User: What surface of the bacterial ribosomal silencing factor RsfS does this minibinder cover?

Target: MQTLTKLTSSKALMEFIEHFLDSKKAKDIVSINLEGKSAMADYLVIATGTSQRQVASMAELLREELKKKGIRNIHIEGLPQGDWVLVDAGDVIIHLFRHEIRSYYNLEKMWGMEHLEKNPKATRF

Starting binder: GMTIEEKLEQVRENMEFLEEKKERLEEKMEDADGEDYKALKRLYEIVEWELEVLEKYEEKLEAMQ

Predicted complex (target, then binder):
């Protein structure tokens, strides 16, 4: 009934990642839509773990779950330390932080400022 | 709320963390080949892109002083 190939849209992938991280008790999960603002990815997902071990575990388990769903090019930086882990899932980039570092890093505010830039007006005279 | 000076300090510290991550990736790329190199290069490009975002944010904050 369920098809493992339904993670073919970037939004579906982002939502799966959010639900996965929530199921692993990640805190402060934030998703930022980058469509139209960056060619690097469609979404940025940011979340916090309560320990280096939880951060490292979530990253490894996420990679395995995405592999089961047919997404094979998952690359990770920041293991085995688990202080700040960057996960490249193609259309979605994930940042996982140990909570002591999350408050120090305000990526969502900085991307929020990028979203405050107005679209060029197409005003005709 | 944070003052503009406090925001500048924070963004500069974030840029420093990203520069350190970039340096570690460069070191790993020196010993990598094939698919490992491609994966590391992509991660490096992500870090560079985020540094560009932070640089733009820094510029806007500086203009607000």
């Amino acid at each position: 009934m369920q098809t493992l190939t339904k993670l073919t849209s970037s939004k579906a992938l982002m939502e799966f990642i959010e639900h996965f991280l929530d199921s692993k008790k990640a805190k402060d999960i934030v998703s930022i839509n980058l469509e139209g603002k960056s060619a690097m990815a469609d979404y940025l997902v940011i979340a916090t773990g309560t320990s280096q071990r939880q951060v490292a575990s979530m990253a490894e388990l996420l990679r395995e779950e995405l592999k089961k769903k047919g997404i094979r090019n998952i690359h990770i930086e920041g293991l085995p330390q688990g202080d700040w882990v960057l996960v490249d899932a193609g259309d979605v980039i994930i940042h996982l932080f140990r909570h002591e570092i999350r408050s120090y890093y305000n990526l969502e505010k900085m991307w929020g400022m990028e979203h405050l830039e107005k679209n060029p007006k197409a005003t005709r005279f | 709320g944070m003052t503009i000076e406090e925001k500048l300090e924070q963004v500069r510290e974030n840029m420093e963390f990203l520069e350190e991550k970039k340096e570690r990736l460069e070191e790993k790329m020196e010993d990598a080949d094939g698919e490992d190199y491609k994966a590391l290069k992509r991660l490096y490009e992500i870090v560079e892109w985020e540094l560009e975002v932070l640089e733009k944010y820094e510029e806007k904050l500086e203009a607000m002083q």

Advisor: Its two helices cover the target's strands around Glu77, Trp84 and Asp88, a loop bearing Met40, and the helical region around Tyr104 and Met110. All structures here are computed, as is every verdict on whether binding rises, falls or holds. Each step mutates the best design so far, and only improvements are kept.

User: Does phenylalanine in place of the binder's Leu18, with glutamine in place of Leu43, hurt or help binding?

Advisor: It is predicted to hurt. Leu18 rests on target Trp84, and Leu43 on target His75 and Leu86. The variant has no reliable pose, so added bulk or added polarity could be responsible.

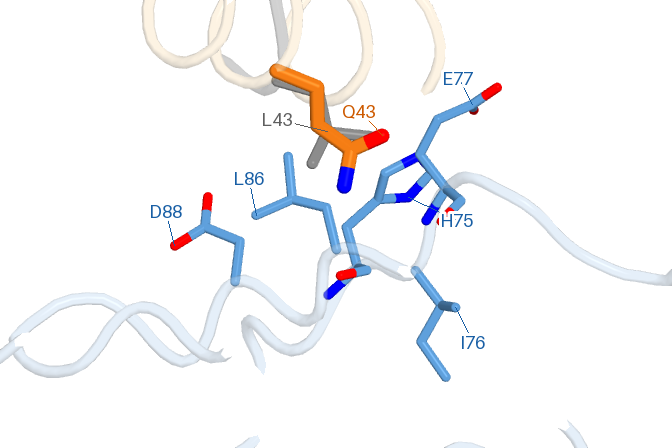
Glutamine in place of Leu43 near target His75 and Leu86, with old side chains gray, new ones orange and target residues blue. Only one of the repeated predictions is pictured each time, with dashes for its possible hydrogen bonds; a bond that most other predictions lack is treated as absent in the text.

User: Does binding survive histidine in place of Val53 intact?

Advisor: Yes, predicted binding is about level. The larger ring keeps valine's contact with target Trp111 and reaches Met110, without evident benefit.

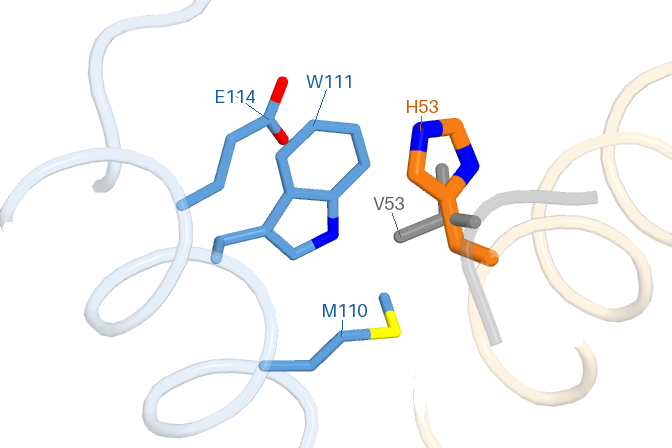
Histidine in place of Val53, beside target Met110 and Trp111.

User: Would tyrosine in place of Phe17, with phenylalanine in place of Leu25, be a gain or a loss?

Advisor: A predicted loss. Phe17 lies against the target's aromatic Trp84 and Tyr104, and Leu25 against its Glu77. Both replacements are larger, but without a dependable pose, crowding is only a guess.

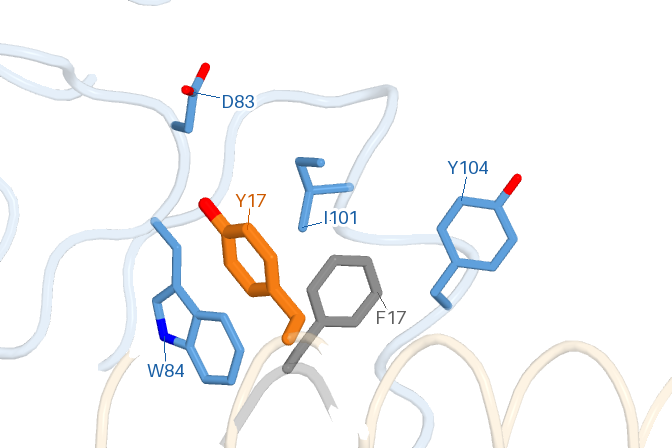
Tyrosine in place of Phe17, near target Trp84 and Tyr104.

User: Does arginine in place of Leu25 help or hurt?

Advisor: It hurts in the prediction, leaving no trustworthy pose. Despite the acidic target Glu77 nearby, leucine's compact packing apparently suits this spot better than a long, positive side chain.

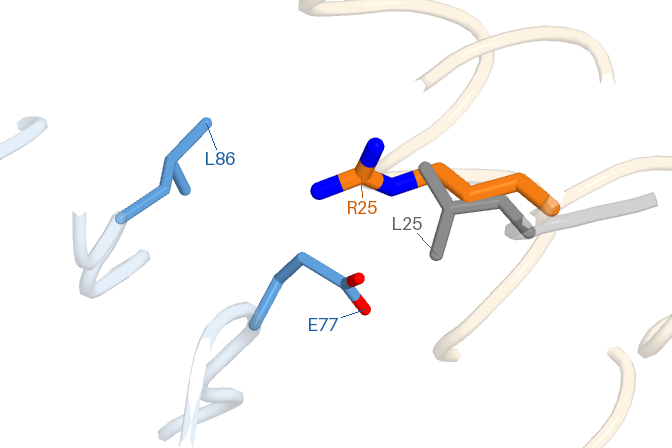
Arginine in place of Leu25, near target Glu77 and Leu86.

User: Does binding withstand valine in place of Glu13 and proline in place of Trp49?

Advisor: No, it is predicted to weaken, with no settled pose. Glu13 touches target Tyr104, while Trp49 covers target Leu34, Met40, Ile93 and Trp111 and hydrogen-bonds to Ser38. Proline removes that ring and tends to break helices, making it the likelier cause.

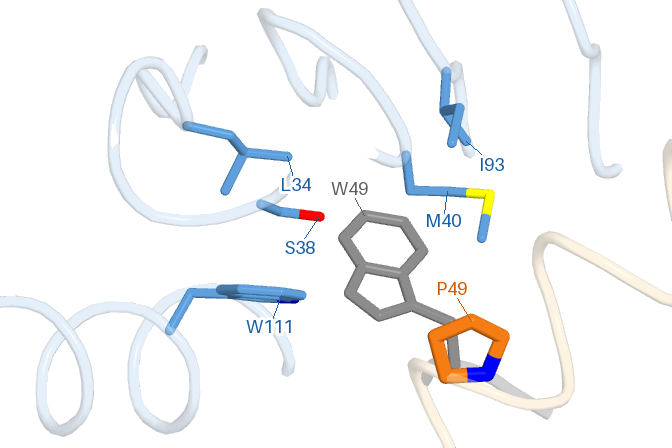
Proline in place of Trp49, overlaid on the earlier pose near target Leu34, Ser38 and Met40.

User: Is methionine in place of Leu43 a gain or a loss?

Advisor: Neither one, as modelled. Flexible and still hydrophobic, it keeps target Leu86 and trades His75 for Ile76, Glu77 and Asp88. Binder Phe17 meanwhile leaves target Tyr104.

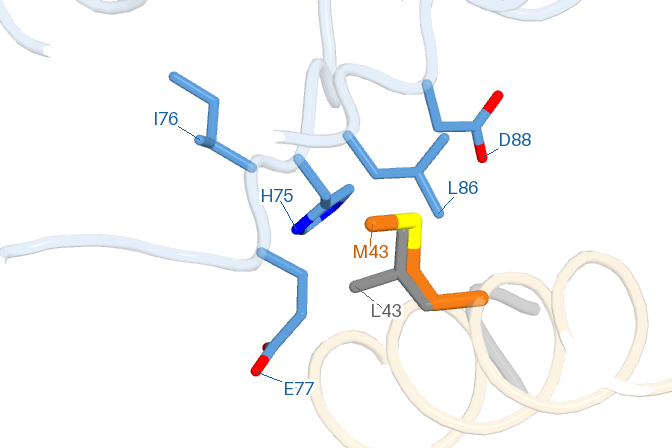
Methionine in place of Leu43, near target His75, Glu77 and Leu86.

User: Do isoleucine in place of Lys28 and aspartate in place of Glu50 hurt or help?

Advisor: They are predicted to hurt, and the pose is uncertain. Isoleucine cannot form Lys28's salt bridge to target Glu77, and aspartate shortens the side chain that hydrogen-bonds to target His95. Either could matter.

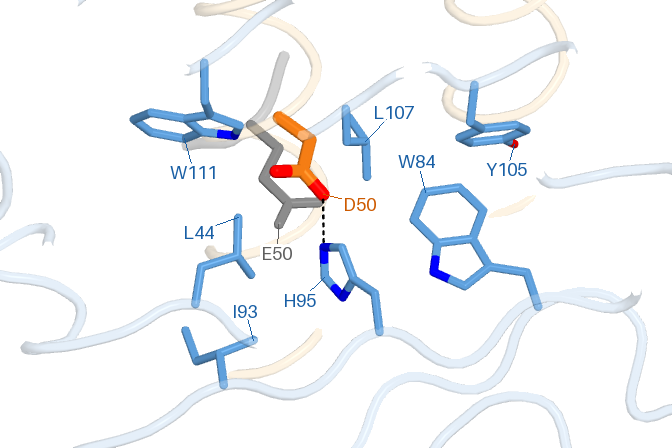
Aspartate in place of Glu50, near target His95 and Tyr105.

User: Does binding hold with leucine in place of Val53 and arginine in place of Lys56?

Advisor: Yes, the prediction is roughly unchanged. Both newly reach target His115, and Leu53 adds Met110 to Trp111. Losses elsewhere, including binder Trp49's hydrogen bond to target Ser38, may offset this.

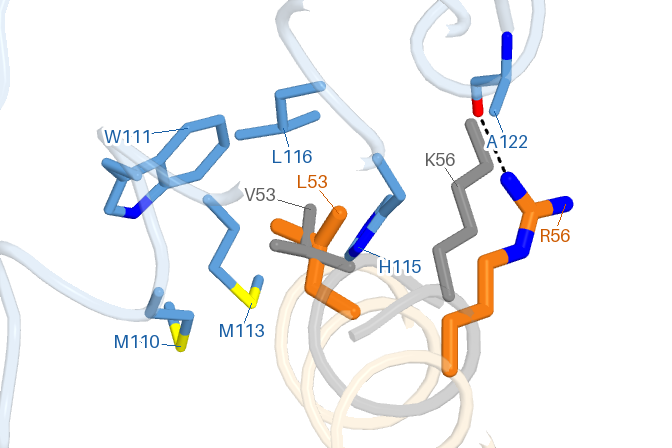
Leucine in place of Val53 and arginine in place of Lys56, near target Trp111 and His115.

User: Would isoleucine in place of Arg42 be a gain or a loss?

Advisor: A large predicted loss, with no credible pose. Arg42 forms a salt bridge with target Asp88 and hydrogen-bonds to the backbone of target Met40 and Gly90. Isoleucine's side chain can do neither.

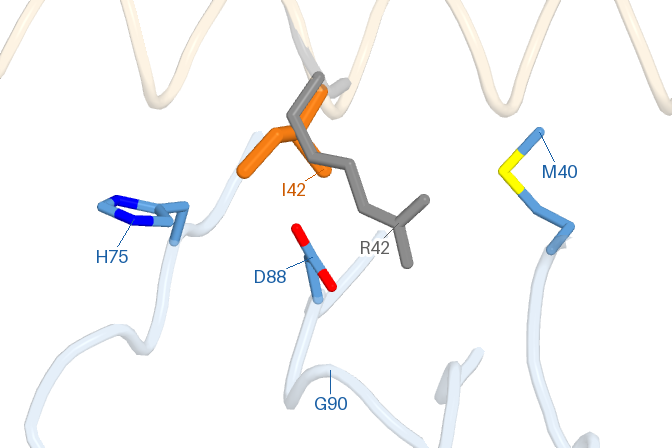
Isoleucine in place of Arg42, overlaid on the earlier pose near target Met40, Asp88 and Gly90.

User: Do arginine in place of Lys21 and aspartate in place of Glu45 hurt or help?

Advisor: They help predicted binding and are kept. Arg21 retains lysine's contact with target Glu77 and hydrogen bond to the Trp84 backbone, but loses the packing against Trp84. Position 45 only grazes target Met40 either way. These contacts don't explain the gain.

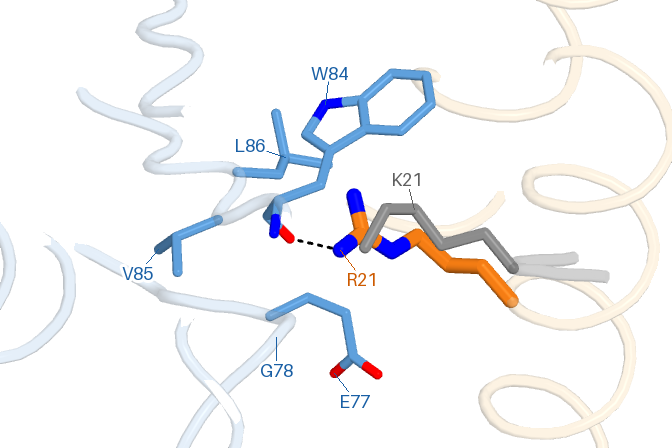
Arginine in place of Lys21, near target Glu77 and Trp84.

User: Does binding survive isoleucine in place of Val47 and leucine in place of Val53 intact?

Advisor: No, it weakens in the model. Ile47 sits closer against target Leu86, and position 53 stays on target Trp111. However, binder Trp49 loses target Ser38 and Ile93, perhaps displaced by the added bulk.

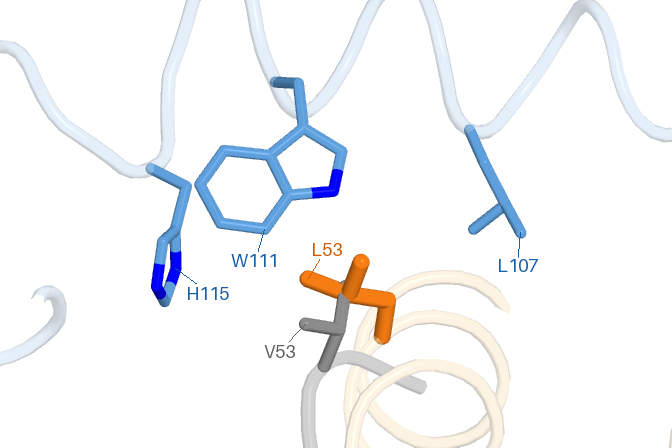
Leucine in place of Val53, near target Trp111 and His115.

User: Is arginine in place of Glu13, with aspartate in place of Glu50, a gain or a loss?

Advisor: A predicted gain, and both carry forward. Position 13 loosens its contact with target Tyr104, while position 50 switches its hydrogen bond from target His95 to Trp111. Neither earns sole credit, but aspartate, earlier part of a losing pair, can evidently fit here.

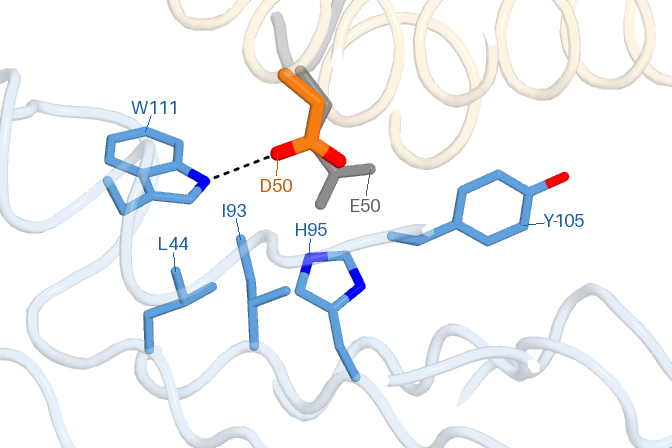
Aspartate in place of Glu50, near target His95 and Trp111.

User: Does lysine in place of Arg21, with histidine in place of Leu54, help or hurt?

Advisor: It is predicted to hurt greatly, and the pose shifts. Lys21 keeps the bond to target Trp84's backbone, though it leaves Glu77, and His54 still meets target Met110. Since the start also has Lys21, suspicion falls on the polar histidine against a hydrophobic methionine.

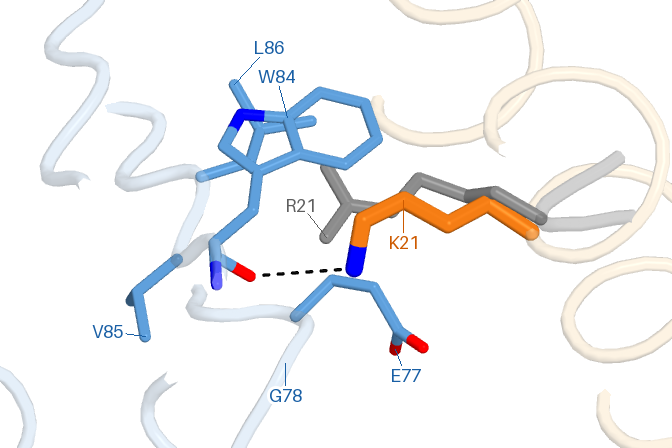
Lysine in place of Arg21, near target Glu77 and Trp84.

User: Does binding survive glycine in place of Asn14?

Advisor: Yes, and it is predicted to improve, so glycine stays. Asparagine's contact with target Tyr105 disappears, and glycine merely brushes Trp84 and Tyr104. Removing the side chain may let the binder settle better, as its Leu43 regains target His75.

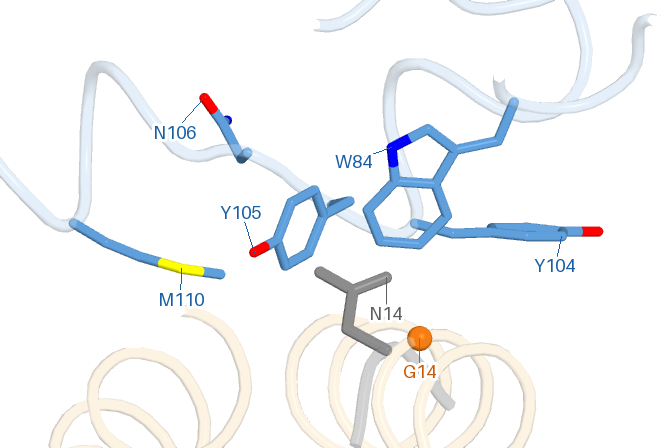
Glycine in place of Asn14, near target Trp84, Tyr104 and Tyr105.

User: Would phenylalanine in place of Leu25 and leucine in place of Arg42 be a gain or a loss?

Advisor: A heavy predicted loss, without a reliable pose. Leucine cannot pair with target Asp88, which probably matters most, though the bulkier ring beside target Glu77 may contribute.

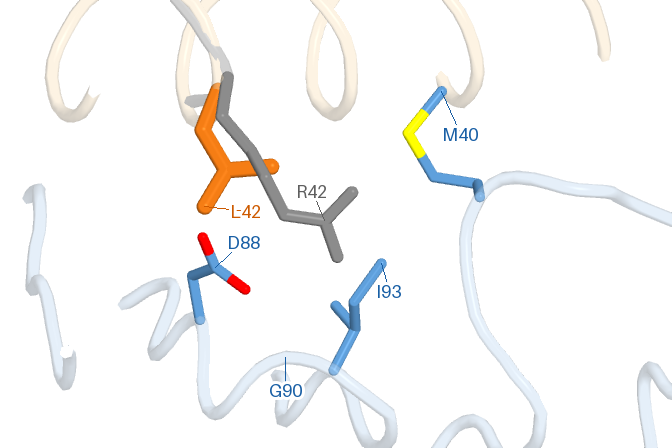
Leucine in place of Arg42, overlaid on the earlier pose near target Asp88 and Gly90.

User: Do asparagine in place of Arg21 and phenylalanine in place of Arg42 hurt or help?

Advisor: They hurt badly in the prediction, and no clear pose emerges. Asparagine may be too short to reach target Trp84's backbone, and phenylalanine offers target Asp88 no charge.

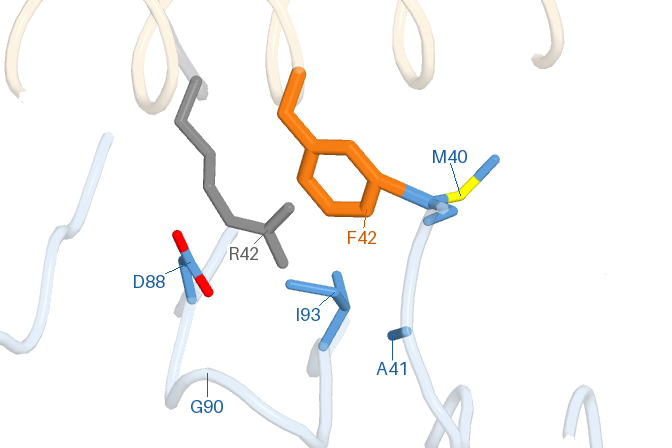
Phenylalanine in place of Arg42, near target Met40, Asp88 and Gly90.

User: Does binding stay intact with histidine in place of Val53 and methionine in place of Lys60?

Advisor: Yes, it is predicted to improve, and both are kept. His53 holds target Met110 but leaves Trp111, and Met60 gives up a salt bridge to target Glu117, just skimming Met113. New packing of binder Arg42 on target Met40 and binder Tyr57 on target Asn106 may compensate. Histidine alone was neutral in an earlier background, so the credit is unresolved.

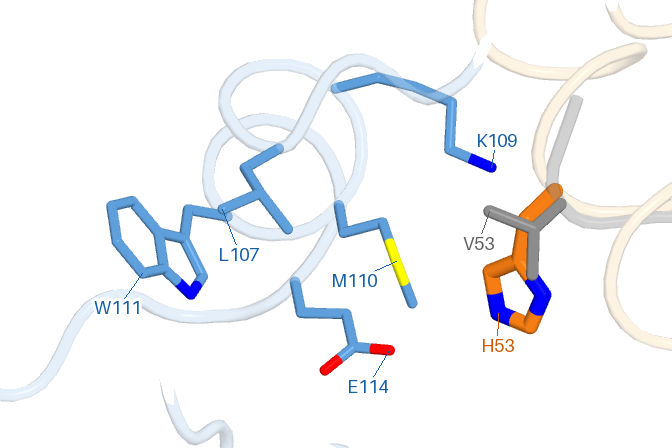
Histidine in place of Val53, near target Met110 and Trp111.

User: Is arginine in place of Lys28, with valine in place of Arg42, a gain or a loss?

Advisor: A large computed loss. Arg28 preserves the salt bridge to target Glu77, but Val42 hardly reaches target Asp88 and loses the backbone hydrogen bonds, so valine is the probable cause.

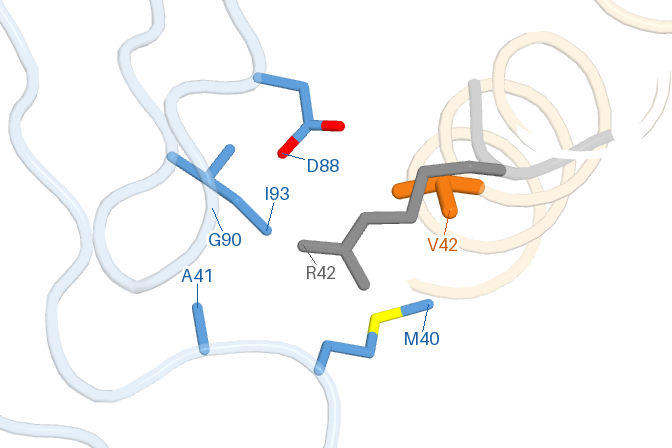
Valine in place of Arg42, near target Met40, Asp88 and Gly90.

User: Which design is best overall, and what does this target want?

Advisor: The design that adds His53 and Met60 to Arg13, Gly14, Arg21, Asp45 and Asp50. It is predicted to bind far better than the start, with a confidently modelled interface.

Final binder: GMTIEEKLEQVRRGMEFLEERKERLEEKMEDADGEDYKALKRLYDIVEWDLEHLEKYEEMLEAMQ

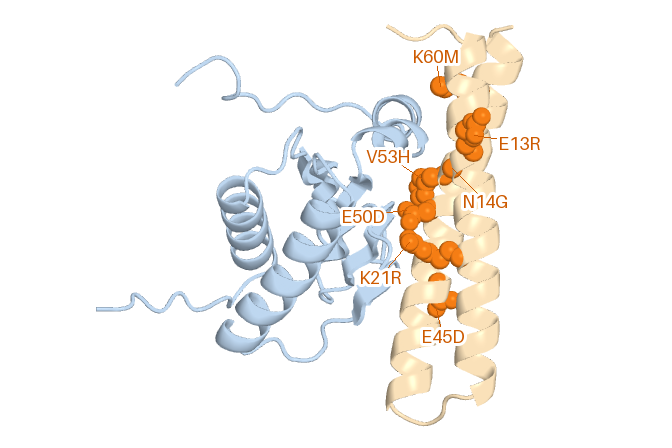
The final complex, with the target pale blue, the binder pale orange and mutated side chains as orange spheres.

The predictions most clearly favor arginine at binder position 42, engaging target Asp88 and the nearby backbone. They also favor long, positive side chains at 21 and 28 and leucine at 25, around target Glu77.

Binder Phe17 and Leu18 supply hydrophobic packing on target Trp84, Leu43 and Ile46 on target Leu86, and Trp49 on the Met40 loop. Glycine is favored at 14, Asp50 hydrogen-bonds to target His95 and Tyr105, and position 53 accepts some variety.

The predictions argue against hydrophobic replacements at 42 and arginine at 25. Less certainly, since they appear only in paired mutations, they disfavor phenylalanine at 25, proline at 49 and histidine at 54.